# Reshaping a nanobody against a bacterial DUF86 protein

The surface this nanobody covers on its target, a bacterial DUF86 domain-containing protein, consists of two helical stretches and the loop between them. It mixes hydrophobic side chains with charged and polar ones.

Target sequence: MQRKTAKYLEDIREAAAAIREFVSGRSLADYRCDAMMRSAVERKFEIIGEAVRRIAAHDPETAARIGDQGRIISFRNVLIHGYDLIDDDEVWRVIHDHLPQLESDIGELLSGK

Starting nanobody: QVQLVESGGGLVQAGGSLRLSCAVSGRTSDDLVVGWFRQAPGKEREFVAGIFTLAWLRYVADSAKGRFTISRDNAKNSVYLQMDSLKPEDTALYYCAADSVSAGGSRLLNGDLAYWGQGTQVTVSS

The two are predicted to dock like this:
Amino acid sequence: MQRKTAKYLEDIREAAAAIREFVSGRSLADYRCDAMMRSAVERKFEIIGEAVRRIAAHDPETAARIGDQGRIISFRNVLIHGYDLIDDDEVWRVIHDHLPQLESDIGELLSGK
Amino acid sequence: QVQLVESGGGLVQAGGSLRLSCAVSGRTSDDLVVGWFRQAPGKEREFVAGIFTLAWLRYVADSAKGRFTISRDNAKNSVYLQMDSLKPEDTALYYCAADSVSAGGSRLLNGDLAYWGQGTQVTVSS
Repeated sequence: MQRKTAKYLEDIREAAAAIREFVSGRSLADYRCDAMMRSAVERKFEIIGEAVRRIAAHDPETAARIGDQGRIISFRNVLIHGYDLIDDDEVWRVIHDHLPQLESDIGELLSGK
Repeated sequence: QVQLVESGGGLVQAGGSLRLSCAVSGRTSDDLVVGWFRQAPGKEREFVAGIFTLAWLRYVADSAKGRFTISRDNAKNSVYLQMDSLKPEDTALYYCAADSVSAGGSRLLNGDLAYWGQGTQVTVSS
């Protein structure tokens, strides 16, 4: 694993952990009503998507082990370019349905596998 | 260029279901957003639902939430609009349209999209 790749994987892990902290103990109703929380979550997903994009460009073999890499990069693109199309309920669903698989993939990669 | 072909329209009784298909073909280097729009006679065209090509993010207009579902089949390069619990007010010509996400995703809601299909008629009888 390249030195840059390990750094990007750590950035992804830290950003994912931050999202978990931001939404800990919160409901969808809370998420809908808290613009600061939504902005924080979206920013962390933008960081995650950019880090995955950089891994895919420099270390495609490692990127292939991130099962949702294309979806993760696409999500970043929407957050940046399509801000007025963000359905907050859909972002909430991504946190709960898709973030865990990303965290698992990153954990395996960082454990030296 | 991108080409869009709708199918699946028809006549259905109120309470029934239809599935519209939008076959997406052609070349693009960009991630696409695909949207469904509808236009009833004498009314302005309105946004119904949209999906980004990699399928995590969808957006459904309030008038269609709970009744319509948008989805994508990557293997067939197709976007689907599943319409359930149809009402006479859903009667319209339904279009699919697409553009690059990087060209400005806000264009989806306004219908300012580069590529348009020819439309498929949905008629809901009481």

All structures here are models, and every effect on binding is computed from them rather than measured. Numbering runs sequentially along each chain, without an antibody scheme. Each step mutates the running best, initially the starting nanobody, and is compared with it.

## F52E/G104N

What happens with F52E in CDR2 and G104N in CDR3? The pair is expected to reduce affinity, so the starting design stays. Binder F52 rests against target V78 and L85, while G104 grazes target H81. The mutant cannot be placed reliably, but a charged glutamate would plausibly suit that hydrophobic patch poorly.

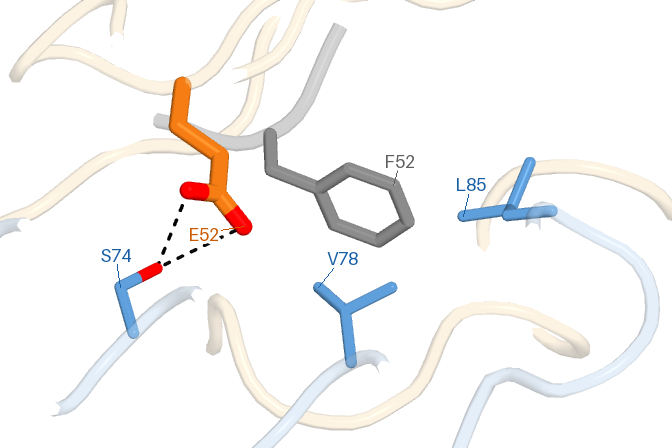
F52E near target S74, V78 and L85, with the old side chain gray, the new one orange and target residues blue. The close-ups each come from a single predicted structure, whose polar contacts are dashed; only those that persist from model to model count as bonds in the text.

## L108V/L109K

How does CDR3 respond to L108V/L109K? Affinity is expected to rise, and this becomes the running best. Both leucines touch target L85, as do their replacements. K109 also hydrogen-bonds to the backbone of target D84. Lysine can offer a greasy stem and a polar tip together, which may explain the gain, though valine could contribute.

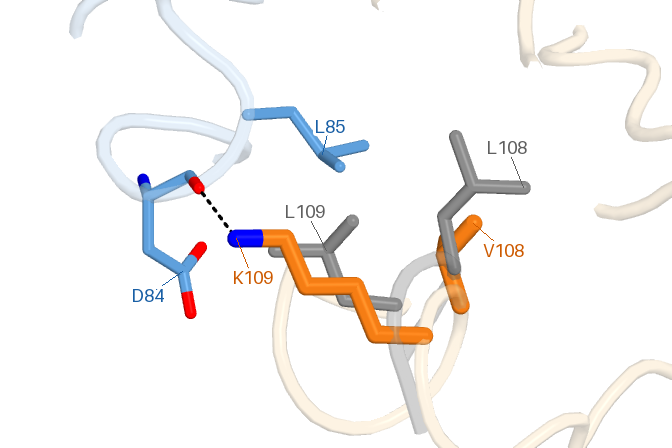
L108V/L109K beside target D84 and L85.

## L54W/R58Y

What about L54W/R58Y, both in CDR2? A large reduction in affinity is expected, and neither mutation is kept. The binder's L54 backbone hydrogen-bonds to target R71. Binder R58, although near the like-charged target R93, holds target E90 through a salt bridge and a backbone hydrogen bond. Tyrosine cannot form that bridge, but without a dependable model the cause stays open.

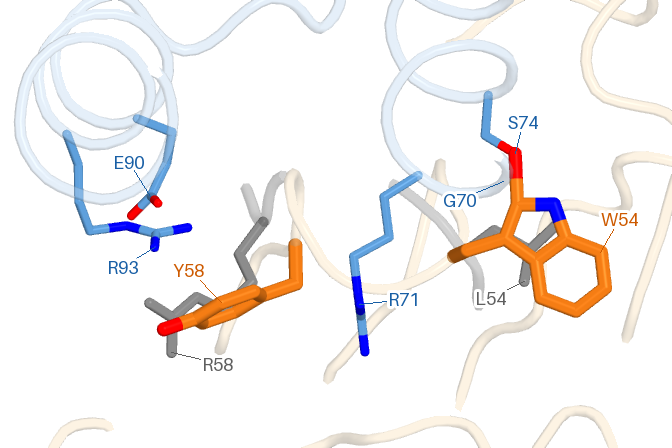
L54W/R58Y with target R71, S74, E90 and R93.

## L57I/V108L

Suppose L57I in CDR2 accompanies the reversion V108L? This is expected to reduce affinity, and the running best stands. Binder L57 touches target F75, V78 and E90; isoleucine, branching closer to the backbone, loses V78. Position 108 meets target L85 either way. The lost contact may matter, but its effect cannot be separated from the reversion's.

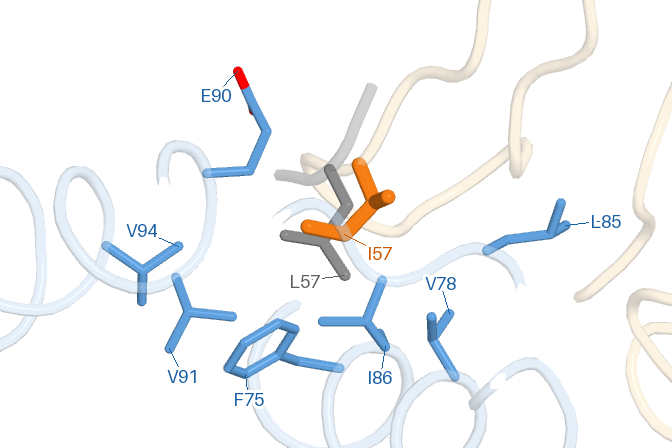
L57I among target F75, V78 and E90.

## F52L/G104Y

Where does F52L/G104Y lead? To lower expected affinity, so it is set aside. Leucine retains target V78 but no longer reaches L85, and tyrosine only brushes target H81, G82 and L85. Binder K65 gains a salt bridge to target D87, while the backbones of binder A55 and R58 lose hydrogen bonds to target S74 and E90. CDR2 seems less well seated.

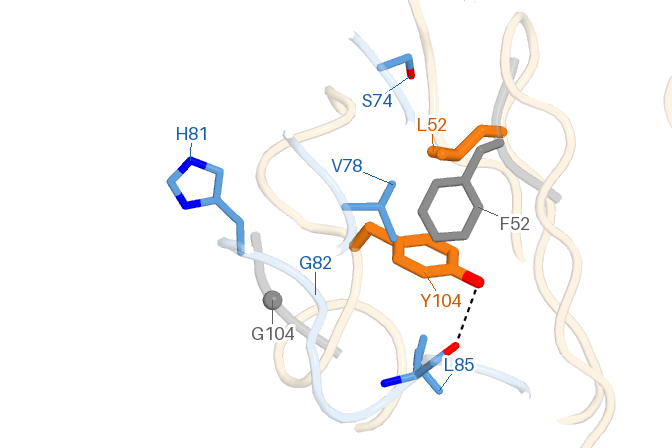
F52L/G104Y near target V78, H81, G82 and L85.

## S102G/G105L

What follows from S102G/G105L in CDR3? Expected affinity falls sharply, and the pair is dropped. Binder S102 lies against target H81, and the G105 backbone hydrogen-bonds to target D84. No trustworthy pose emerges for the mutant. Removing the serine side chain could cost a contact, while leucine could restrict a turn that glycine allows.

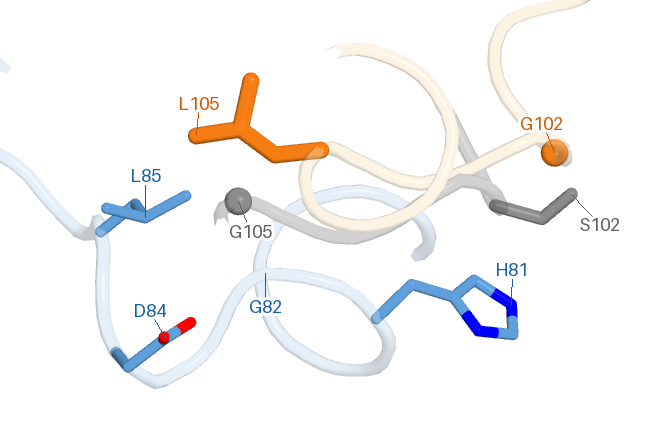
S102G/G105L with target H81, G82, D84 and L85.

## R58Y/G105A

And R58Y combined with G105A? This is expected to reduce affinity greatly, leaving the running best unchanged. The mutations remove the charge that pairs with target E90 and add a methyl group where the binder backbone meets target D84. The complex is too uncertain to show which matters more.

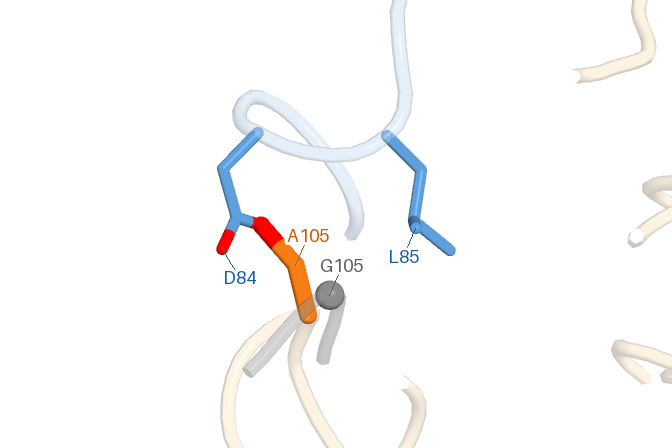
G105A beside target D84 and L85.

## F52W/L57R

How does CDR2 take F52W/L57R? A steep drop in affinity is expected, so both are discarded. Binder F52 and L57 together cover target F75, V78 and L85. The new arrangement cannot be modelled with confidence, though tryptophan may crowd this patch and arginine would bring charge onto it.

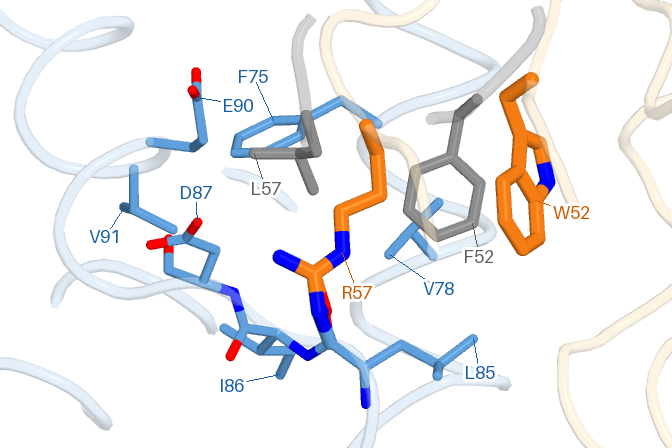
F52W/L57R near target F75, V78, L85 and E90.

## W56G/R58S

What does W56G/R58S do in CDR2? It is expected to enhance affinity greatly and becomes the running best. Binder W56 touches target D68, R71, I72, F75, V94 and H98, with a backbone hydrogen bond to R93. Glycine merely skims target E90 and R93, and serine gives up the E90 salt bridge.

Binder F52 now reaches target G82, and Y59 meets target I86 and D87. Meanwhile, binder L54 and S106 lose backbone hydrogen bonds, and L57 leaves target V78. These contacts do not readily explain the gain; perhaps shedding bulk lets the loop settle better.

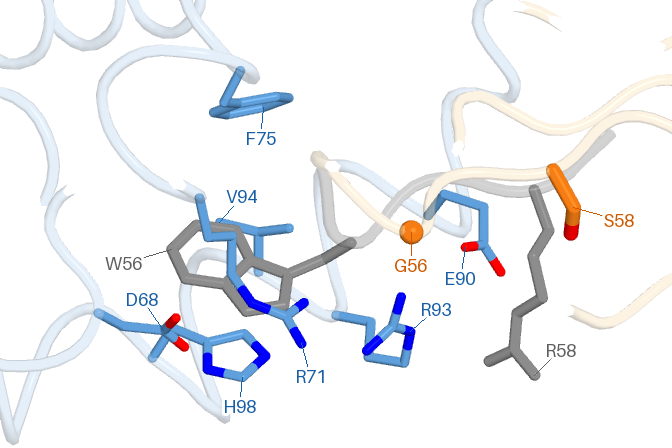
W56G/R58S with target R71, F75, E90, R93 and V94.

## F52Q/G56D

What comes of F52Q/G56D? Affinity is expected to decline severely, and the running best holds. Glutamine puts a polar group where phenylalanine covers target V78, G82 and L85. Aspartate adds negative charge near target E90, although R93 is also close. Either could be harmful, and no reliable pose is available to decide.

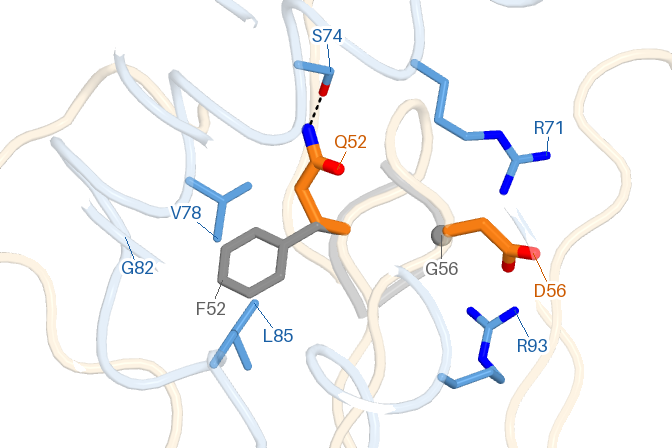
F52Q/G56D near target V78, G82, L85 and R93.

## L57V/S58R

Suppose L57V is paired with the reversion S58R? The pair is expected to enhance affinity and is carried forward. Valine keeps leucine's contacts with target F75 and E90. Arginine lies against E90 and restores the salt bridge and backbone hydrogen bond, despite nearby target R93. Binder A55 gains target F75, and the G56 backbone bonds to R93. Recovering the E90 pairing probably helps, which suggests that the earlier gain owed more to G56 than to serine.

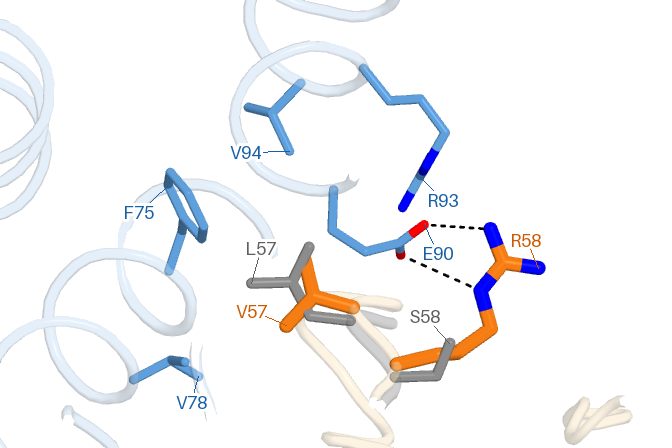
L57V/S58R with target F75, E90 and R93.

## G56K/V101M

What is the effect of G56K in CDR2 with V101M in CDR3? Much weaker binding is expected, so neither stays. Lysine keeps the backbone bond to target R93 but presses against R71, another positive target residue, making repulsion plausible. Methionine touches target N77 and V78, as valine does. Elsewhere, binder F52 loses target G82, S102 loses target H81, and S106 trades its H81 bond for one to target D84.

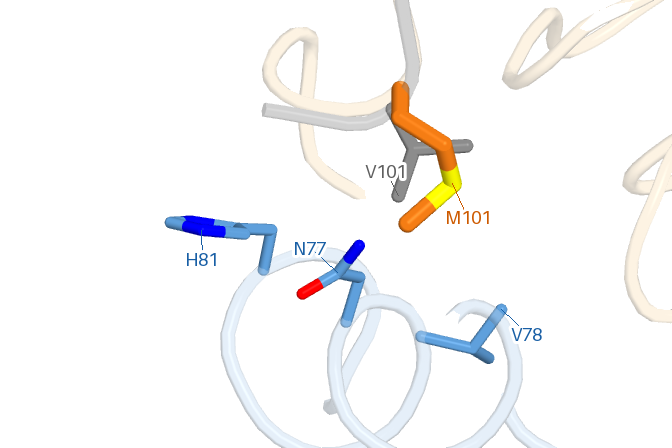
V101M beside target N77, V78 and H81.

## S102H/G105S

How does S102H/G105S fare in CDR3? It is expected to reduce affinity and is not retained. Histidine adds contact with target N77 and a hydrogen bond to H81. Serine bonds to the backbones of target H81 and D84 and touches G82 and L85. However, binder S106 loses its H81 bond, and Y59 leaves target I86 and D87. The local gains may come at the expense of the wider fit.

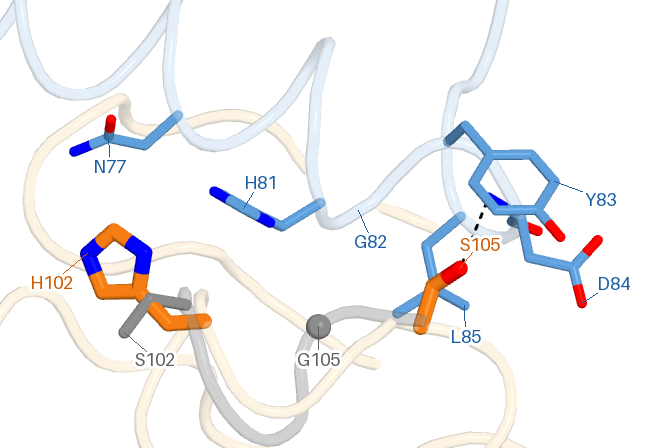
S102H/G105S along target N77, H81, G82, D84 and L85.

## F52A/V101P

What happens under F52A/V101P? Expected affinity drops a long way, and the running best remains. The nanobody shifts: alanine touches target S74 instead of V78, G82 and L85, while proline exchanges target V78 for H81. Binder A55 and Y59 also lose contacts. Both mutated positions leave V78, which plausibly unseats the interface.

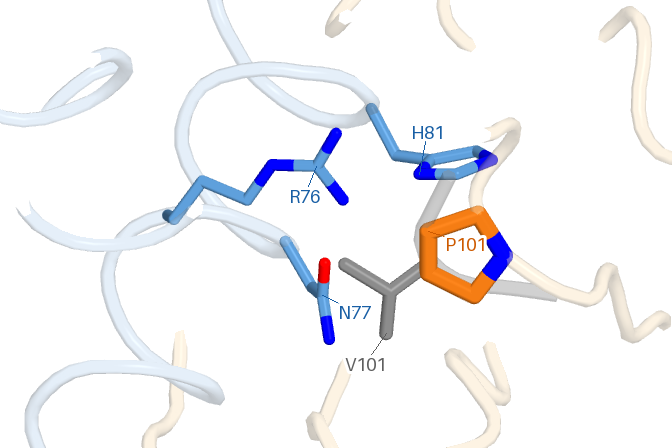
V101P near target R76, N77 and H81, with the old binder laid onto the new pose.

## V57F/V101I

What about V57F/V101I, which enlarges a valine in both CDR2 and CDR3? A large loss of affinity is expected, so both valines stay. Phenylalanine extends to target V91 and V94, while isoleucine keeps target N77 and V78. Yet binder A55 loses target F75, G56 loses its bond to target R93, and R58 fits less closely against target E90. The ring may be pushing its neighbours away.

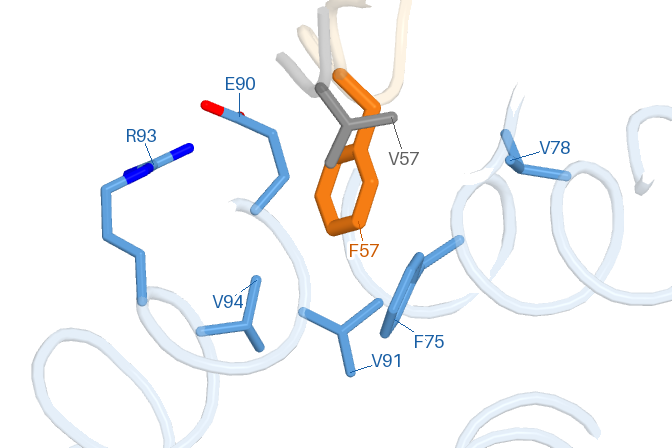
V57F among target F75, E90, V91, R93 and V94.

## L54N/S106H

Where does L54N in CDR2 with S106H in CDR3 take the design? The pair is expected to reduce affinity substantially and is set aside. Leucine rests on target S74, whereas asparagine only grazes S74 and R71. Histidine preserves serine's backbone bond to target H81 and contact with Y83. Binder A55 and V101 lose target F75 and V78, respectively, suggesting a looser hydrophobic fit.

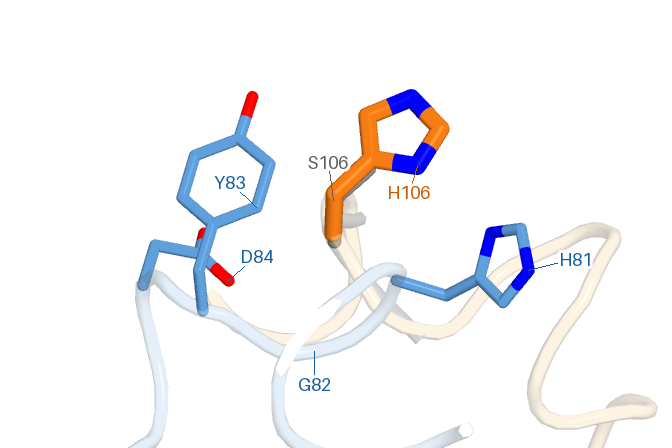
S106H beside target H81, G82, Y83 and D84.

## What this target wants from a binder

The overall best carries W56G/L57V/L108V/L109K, with R58 restored. Its interface is modelled with confidence, and it is expected to bind far more strongly than the starting nanobody.

Final nanobody: QVQLVESGGGLVQAGGSLRLSCAVSGRTSDDLVVGWFRQAPGKEREFVAGIFTLAGVRYVADSAKGRFTISRDNAKNSVYLQMDSLKPEDTALYYCAADSVSAGGSRVKNGDLAYWGQGTQVTVSS

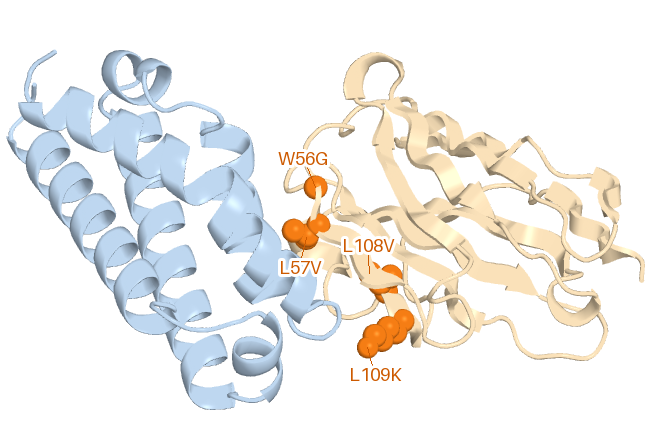
The final complex, with the target pale blue, the binder pale orange and side chains that differ from the start as orange spheres.

Because mutations came in pairs, individual preferences are inferences. The predictions favor well-fitted hydrophobic cover over target F75, V78 and L85, supplied by binder F52, V57, V101 and V108, with A55, Y59 and framework F47 alongside. Around that patch, they favor binder R58 paired with target E90, K109 reaching the target D84 backbone, and L54 and D31 against target S74.

They also favor small residues where the binder's loops approach the target: G56 by target R93, and S102, G104, G105 and S106 along the target stretch from H81 to D84. They argue against replacing F52, placing bulk or charge at binder positions 56 and 57, and adding contacts that displace those already holding the loops in place.